# Nanobody mutations at the surface of ribosomal protein L7AE

The surface covered by this nanobody ran from the end of a helix, through a short loop and along a strand, to a neighboring patch of loop and helix. It belonged to the large-subunit ribosomal protein L7AE from Bacillota. All structures and binding outcomes described here were computer predictions, not measurements.

Target sequence: MAIDKLATATEKTVGFKQTKKAIEKGKAKLVFLAKDADDHIFNPLLELCQQKGVVYEIVDTMEQLGKASGIQVGAAAAAVIEE

Starting nanobody: EVQLVESGGGLVQAGESLRLSCAASGSISRLASMGWYRQPPGKQREGVAAISFRGTTVYAESVKGRFAISKANAKNTVYLQMNSLRPEDTAVYYCKVDYGRSEYWGQGTQVTVSS

Co-folded model of the target and the binder:
Amino acid sequence: MAIDKLATATEKTVGFKQTKKAIEKGKAKLVFLAKDADDHIFNPLLELCQQKGVVYEIVDTMEQLGKASGIQVGAAAAAVIEE
Amino acid sequence: EVQLVESGGGLVQAGESLRLSCAASGSISRLASMGWYRQPPGKQREGVAAISFRGTTVYAESVKGRFAISKANAKNTVYLQMNSLRPEDTAVYYCKVDYGRSEYWGQGTQVTVSS
Repeated sequence: MAIDKLATATEKTVGFKQTKKAIEKGKAKLVFLAKDADDHIFNPLLELCQQKGVVYEIVDTMEQLGKASGIQVGAAAAAVIEE
Repeated sequence: EVQLVESGGGLVQAGESLRLSCAASGSISRLASMGWYRQPPGKQREGVAAISFRGTTVYAESVKGRFAISKANAKNTVYLQMNSLRPEDTAVYYCKVDYGRSEYWGQGTQVTVSS
């Protein structure tokens, strides 16, 4: 899964705020968005990915994304950072 | 509503090349993110390469420099050029399209690389 990159990344963001900033600053290499995330979280991030031309991937659930991000709670969004 | 058809898989020897194609049909915005995944025997499906609608690419570390993803927007088709193939590249390769809040998967095409 492309989500493997998230699990093994040395630099990543987890959560709406960090991920949004990374996309805005052009630091996000690959963005993950949870399908079941709140529209107020999902839609702005999707739109931002499209505006910036960032590769994004839809993940089935926040639970899956949280686990791949190495946290014990769900995550609505995450990104792999490239320096 | 989106259908994906992969082609181009097969049996090759190590060091050879293959080119995979994935044609998307149905209602799809050119804003979709497209990519290739693979599932090696007995392992979980893993990402291989992805391309944004603007042409930005991402690759798995294991394929960088050997594989190249590209697309033909007019044909709604994404390609994966696989060079310098190795036995560990053996897998079922899947095309994936992320469009809006939905993801779409192809049926998969087998690539087998013998030593």

Residues are numbered sequentially along each chain, not by an antibody scheme. At the start, the binder's CDR2 lay against target residues Gln50 to Val55. CDR1 touched target Gln50 and Tyr56, while CDR3 followed the Tyr56–Ile58 strand and reached Lys35, Asp39 and Phe42. Each mutant was built from the best design so far and compared with it.

## 1. Asp98Gly/Tyr99Glu/Glu103Leu

Introduced into the starting design, Asp98Gly/Tyr99Glu/Glu103Leu produced no net change in predicted binding. In CDR3, Gly98 gave up the aspartate's packing and hydrogen bonds along the target strand, and Glu99 made no lasting contact. Leu103 removed a negative charge near target Asp60, and binder Leu31 gained a hydrogen bond to target Tyr56. Losses and gains may have canceled, and the mutations were not kept.

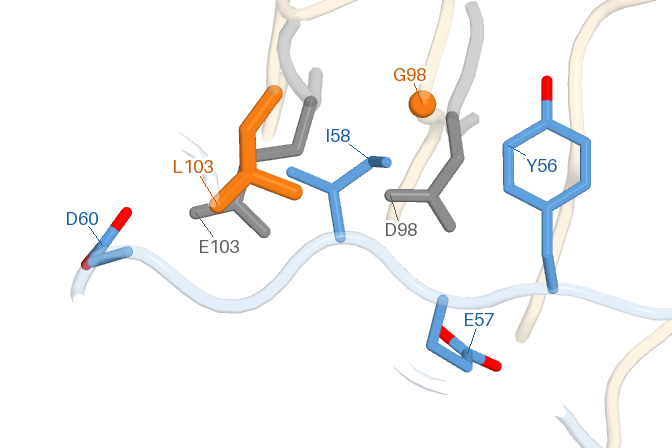
Asp98Gly and Glu103Leu near target Tyr56, Glu57, Ile58 and Asp60, with old side chains gray, new ones orange and target residues blue. Throughout, dashed lines are the polar contacts of just the one model drawn; only those that persist from model to model count as bonds in the text.

## 2. Gly100Trp

Where Gly100Trp was made, predicted affinity slipped. The CDR3 glycine had only grazed target Phe42, Leu46, Tyr56 and Ile58, and the mutant could not be placed reliably on the target. A large, rigid indole was probably too much for this spot, so glycine stayed.

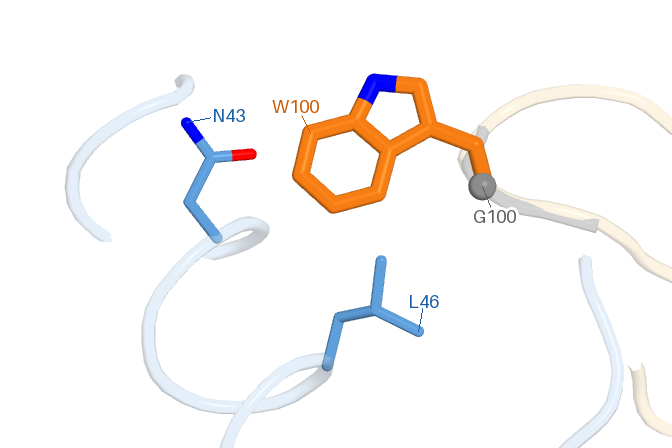
Gly100Trp with target Asn43 and Leu46.

## 3. Glu103Asp

With Glu103Asp, the complex was expected to form about as readily. The shorter acid gained a salt bridge to target Lys35 but remained near the like charge of target Asp60. The new attraction brought no evident benefit, and glutamate stayed.

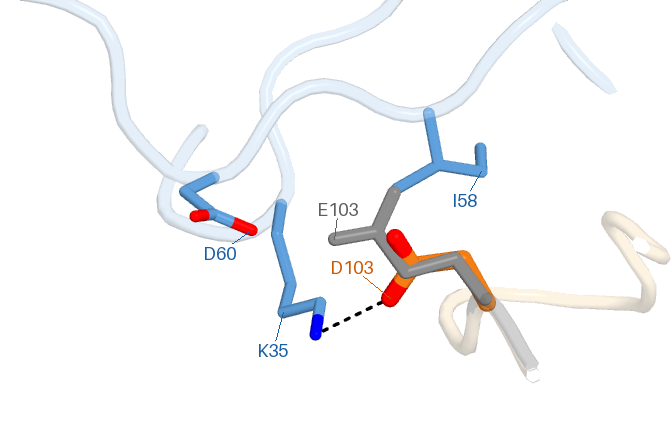
Glu103Asp with target Lys35, Ile58 and Asp60.

## 4. Tyr99His

In the Tyr99His variant, the binder's modeled hold was essentially unchanged. Both rings merely brushed target Tyr56, which suggested that neither contributed much directly. A few framework and CDR2 contacts disappeared without apparent cost, and the starting design remained the best so far.

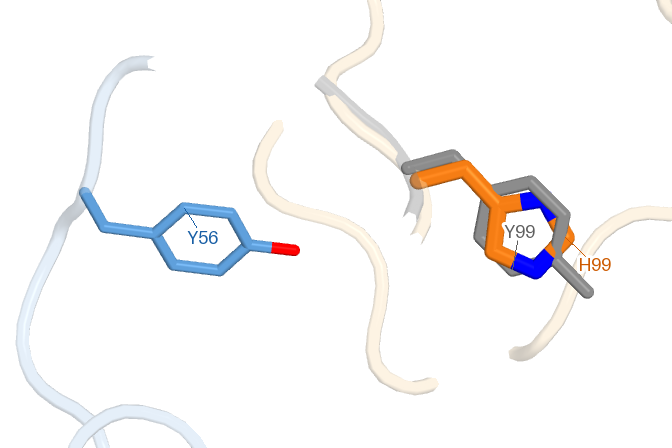
Tyr99His beside target Tyr56.

## 5. Asp98Asn

Asp98Asn produced a gain in predicted binding and was carried forward. Asn98 kept the packing and main-chain hydrogen bond with target Tyr56 and added a hydrogen bond to that residue's backbone, while letting go of target Glu57 and Ile58. An amide can donate hydrogen bonds as a carboxylate cannot, and it brings no negative charge toward Glu57. These advantages may have outweighed the lost contacts, which included a bond from binder Ser33 to Tyr56.

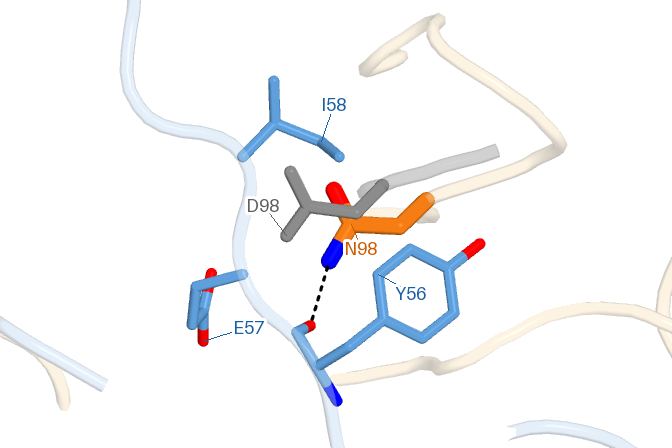
Asp98Asn along target Tyr56, Glu57 and Ile58.

## 6. Arg101Asn

Computed affinity fell sharply with Arg101Asn, which was discarded. This CDR3 arginine had formed a salt bridge with target Asp39, hydrogen-bonded to the backbone of Lys35 and Ala37, and rested on Phe42. The mutant had no dependable binding position, plausibly because asparagine lacked both the reach and the charge for those tasks.

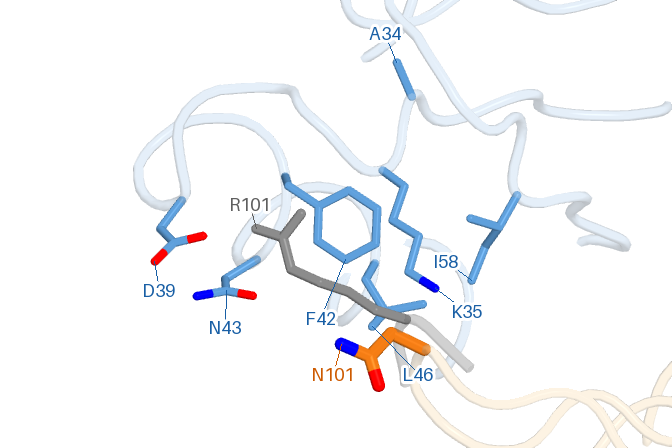
Arg101Asn near target Lys35, Asp39 and Phe42.

## 7. Val58Ile

After Val58Ile, the complex was predicted to form about as readily as before. The larger CDR2 side chain extended its packing from target Val55 to Lys29 and Leu30. The extra carbon fitted, but more contact brought no clear advantage, and valine was retained.

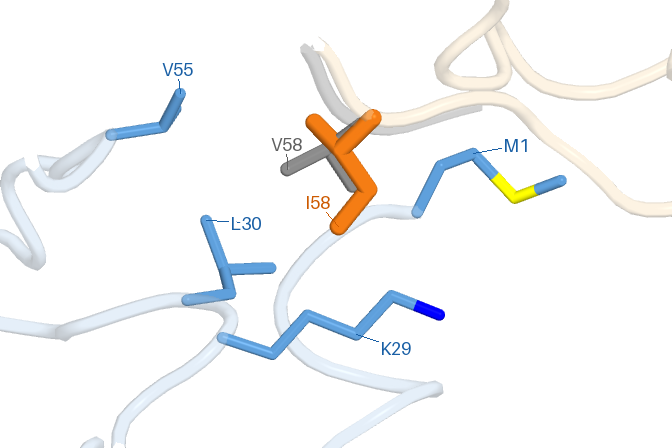
Val58Ile with target Lys29, Leu30 and Val55.

## 8. Arg101Ile

The Arg101Ile variant had a weaker predicted hold and was dropped. Isoleucine still packed against target Phe42, but lost the salt bridge to Asp39 and the bonds to the Lys35 and Ala37 backbone. Its loss was smaller than asparagine's, suggesting that hydrophobic contact replaced part of the arginine's contribution.

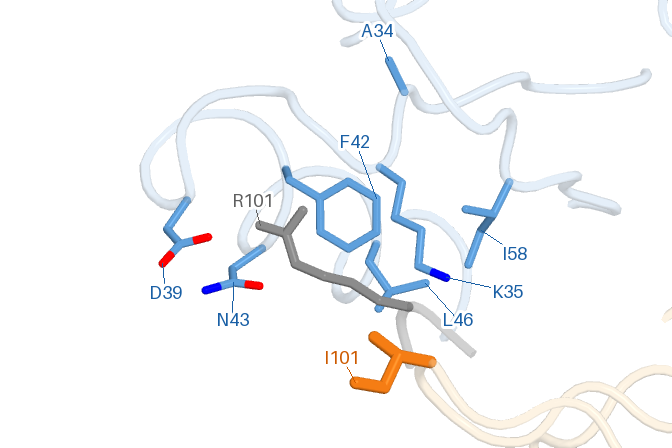
Arg101Ile near target Lys35, Asp39 and Phe42.

## 9. Phe53Asn

Added to the best design so far, Phe53Asn improved predicted binding and was kept. In CDR2, phenylalanine had simply leaned on target Gln50, whereas asparagine both packed there and hydrogen-bonded to its backbone. Carbonyls at the end of a helix often lack partners, which may explain why a small donor suited the site. Binder Gly100 also gained a main-chain bond to target Tyr56.

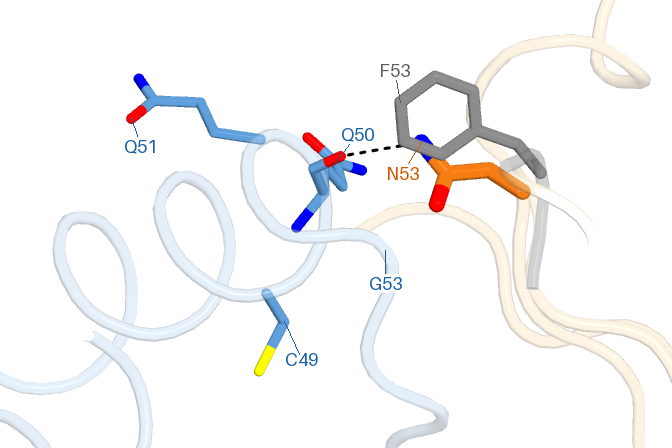
Phe53Asn beside target Cys49, Gln50, Gln51 and Gly53.

## 10. Tyr99Gln

Where Tyr99Gln was made, modeled affinity climbed, and the mutant became the best design so far. Glutamine made only glancing contact with target Tyr56, just as tyrosine and histidine had. No new interaction appeared, so the contacts did not explain the gain.

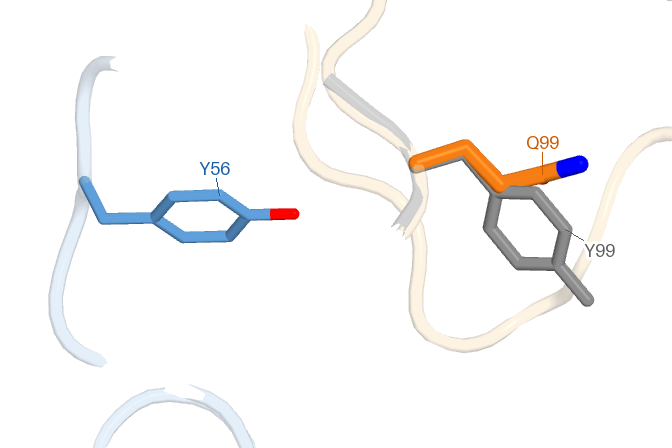
Tyr99Gln beside target Tyr56.

## 11. Ser33Ala/Thr56Val/Arg101Gly

With Ser33Ala/Thr56Val/Arg101Gly, the complex was expected to form far less readily, and the set was rejected. No reliable arrangement emerged. Ser33 in CDR1 had hardly touched target Tyr56, but Thr56 in CDR2 had bonded to the backbone of target Gly53, which a valine side chain cannot do. Removing Arg101 was a likely contributor given the earlier mutants, though the effects could not be separated.

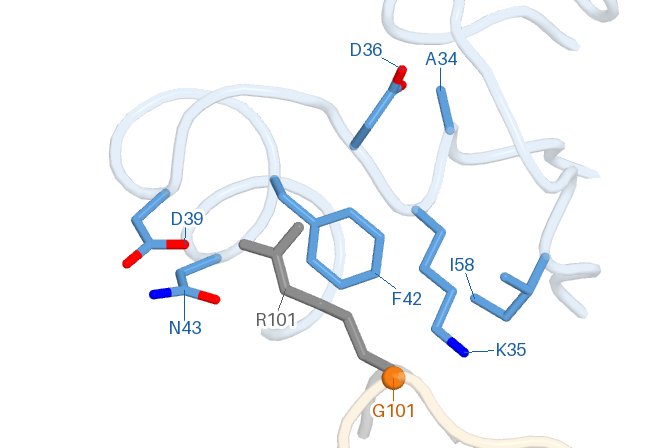
Arg101Gly, laid onto the earlier design's pose, near target Lys35, Asp39 and Phe42.

## 12. Ser33Tyr/Ser52Gln/Glu103Ala

In the Ser33Tyr/Ser52Gln/Glu103Ala variant, the predicted hold was much weaker, and none of the mutations was kept. Tyr33 spread over target Val55 to Glu57 and bonded to Glu57. In CDR2, Gln52 bonded to the backbone of target Val54, where serine had used Gly53, and Ala103 lost the glutamate's packing on target Ile58. Binder Leu31 and Asn53 both lost touch with target Gln50, so the larger side chains may have pushed the binder off the helix end.

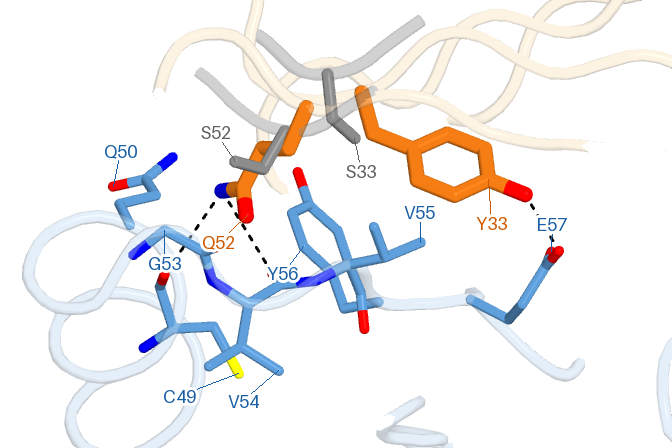
Ser52Gln and Ser33Tyr along target Gln50 and Gly53 to Glu57.

## 13. Arg54Gln

Arg54Gln produced no net change in computed binding. The CDR2 arginine had packed on target Gln51 and Gly53, while glutamine kept the Gly53 contact and bonded to the backbone of Gln50 and Gln51. A positive charge seemed dispensable here, but arginine stayed.

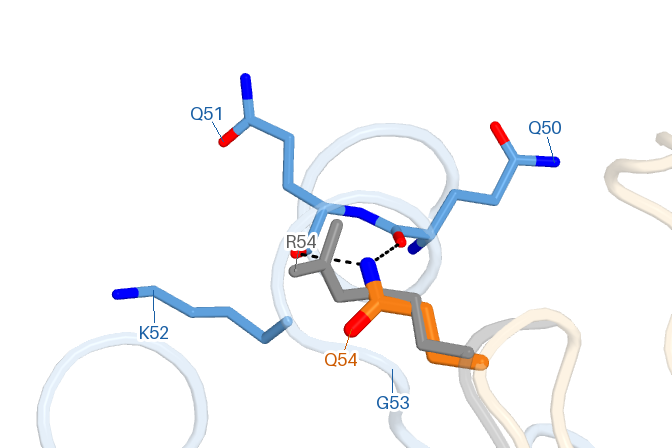
Arg54Gln beside target Gln50 to Gly53.

## 14. Gly100Gln

Predicted affinity was preserved with Gly100Gln, which was not adopted. The hydrogen bond to target Tyr56 came from the binder's main chain and survived the substitution. The site apparently tolerated a flexible side chain better than it had tryptophan, without rewarding it.

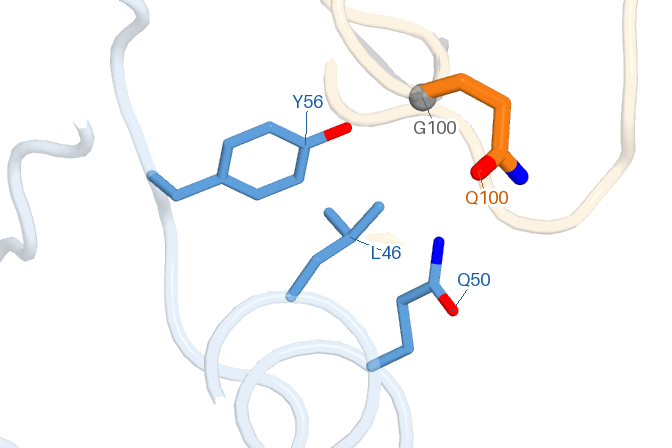
Gly100Gln with target Leu46, Gln50 and Tyr56.

## 15. Asn98Tyr

With Asn98Tyr, the complex was expected to form about as readily. Tyrosine gave up the hydrogen bonds to target Tyr56, but packed along Tyr56 to Ile58 and bonded to Glu57 and the Ile58 backbone. Another uncharged donor thus appeared to serve equally well, and asparagine was retained.

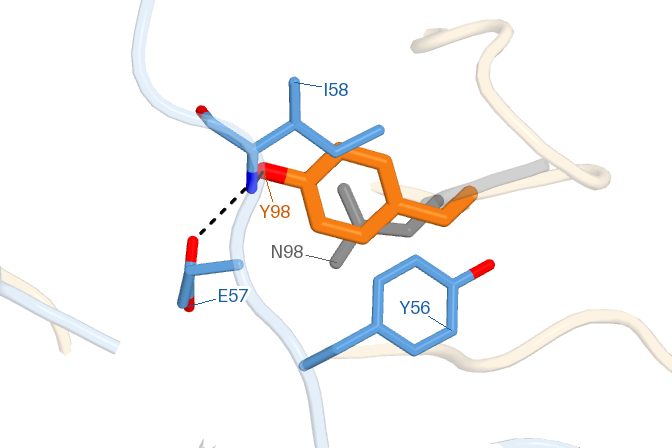
Asn98Tyr along target Tyr56, Glu57 and Ile58.

## 16. Ala50Glu

The Ala50Glu variant had a weaker modeled hold, so alanine stayed. Both CDR2 residues packed on target Val55, but glutamate brought a negative charge close to target Glu57. Repulsion and the cost of placing a carboxylate against a hydrophobic residue were plausible causes.

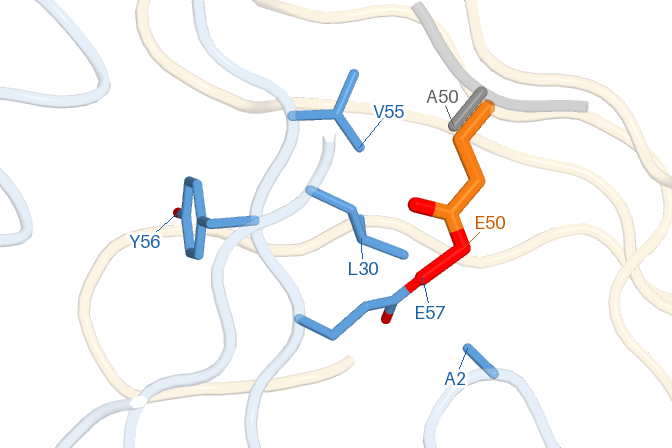
Ala50Glu near target Val55 and Glu57.

## 17. Ser33Thr/Arg54Lys/Thr56Asn

Introduced together, Ser33Thr/Arg54Lys/Thr56Asn produced a gain in predicted binding and were carried forward. Thr33 packed on target Tyr56, which serine had only skimmed. Lys54 bonded to the backbone of target Gln51, and Asn56 preserved the bond to target Gly53. Elsewhere, binder Thr57 gained a main-chain bond to target Lys29, and binder Tyr37 and Val58 made new contacts with target Met1. The fit appeared closer, but no single mutation could be credited.

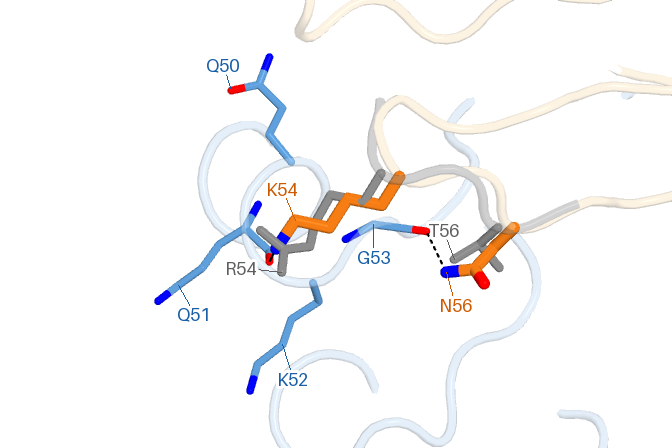
Arg54Lys and Thr56Asn beside target Gln50 to Gly53.

## 18. Ile51Val/Thr57Val/Arg101Gln

Where Ile51Val/Thr57Val/Arg101Gln was made, predicted affinity dropped steeply, and the set was discarded. The mutant found no trustworthy placement. In CDR2, Ile51 had scarcely met target Val55, and Thr57 had bonded to target Lys29 through its main chain, which valine also has. Suspicion therefore fell on the loss of Arg101 and its salt bridge to target Asp39, although this mutant did not isolate it.

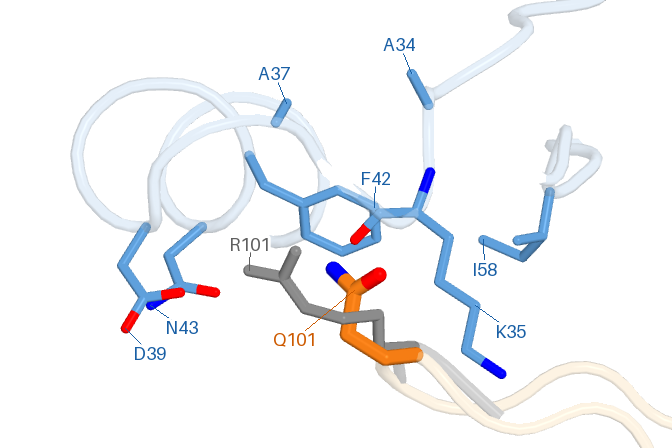
Arg101Gln, laid onto the earlier design's pose, near target Lys35, Ala37, Asp39 and Phe42.

## 19. Glu103Asn

After Glu103Asn, the complex was predicted to form less readily, and glutamate stayed. Asparagine still packed on target Ile58 and removed a like charge near Glu57, which might have seemed helpful. However, binder Thr57 and Gly100 lost their main-chain bonds to target Lys29 and Tyr56, respectively. The local contacts did not explain the decline, which may have reflected a wider shift.

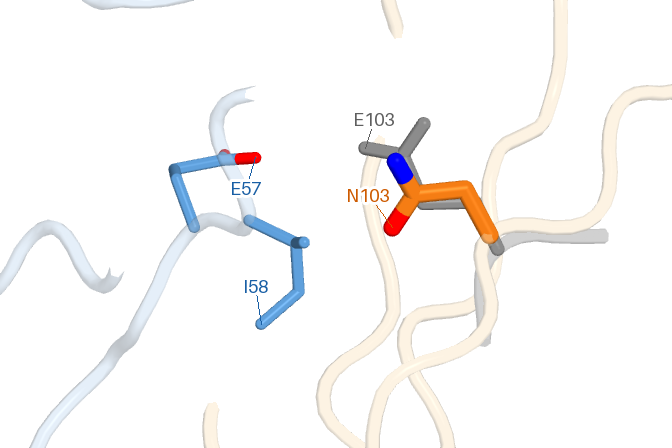
Glu103Asn near target Glu57 and Ile58.

## What the predictions favored for this target

The best design overall was mutant 17, which carried Ser33Thr/Phe53Asn/Arg54Lys/Thr56Asn/Asp98Asn/Tyr99Gln. It had a confidently modeled interface and far better predicted binding than the starting nanobody.

Final nanobody: EVQLVESGGGLVQAGESLRLSCAASGSISRLATMGWYRQPPGKQREGVAAISNKGNTVYAESVKGRFAISKANAKNTVYLQMNSLRPEDTAVYYCKVNQGRSEYWGQGTQVTVSS

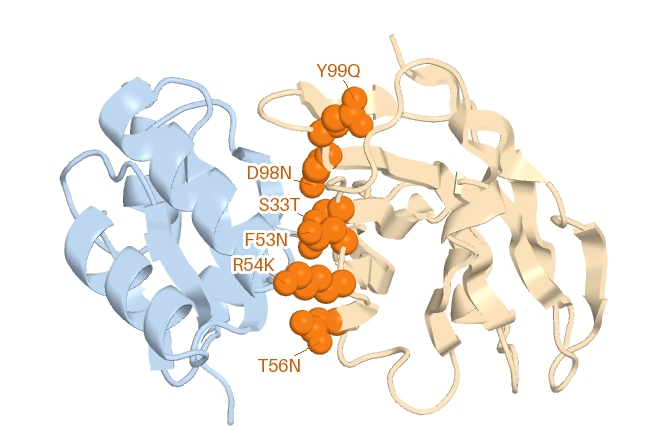
The final complex, with the target pale blue, the binder pale orange and the side chains that differ from the start as orange spheres.

The predictions favored arginine at binder position 101, where it joined target Asp39, Phe42 and the backbone of Lys35 and Ala37. Every mutant lacking it fared worse.

Along the target strand, they favored an uncharged hydrogen-bond donor at binder position 98, either asparagine or tyrosine. In the final design, binder Thr33 and the Gly100 main chain also engaged target Tyr56, while binder Tyr37 and Lys96 paired with target Glu57, though those last two positions were never varied. Glutamine was preferred at position 99 for unclear reasons.

At the helix end and loop, the predictions favored donors for the target backbone from Gln50 to Gly53, supplied by binder Ser52, Asn53, Lys54 and Asn56. Valine or isoleucine at binder position 58 covered target Val55.

The changes to avoid were an acid at binder position 50, tryptophan at 100, asparagine at 103, and probably larger residues at 33 and 52 together. Additional contacts or the removal of a like charge did not by themselves ensure better predicted binding.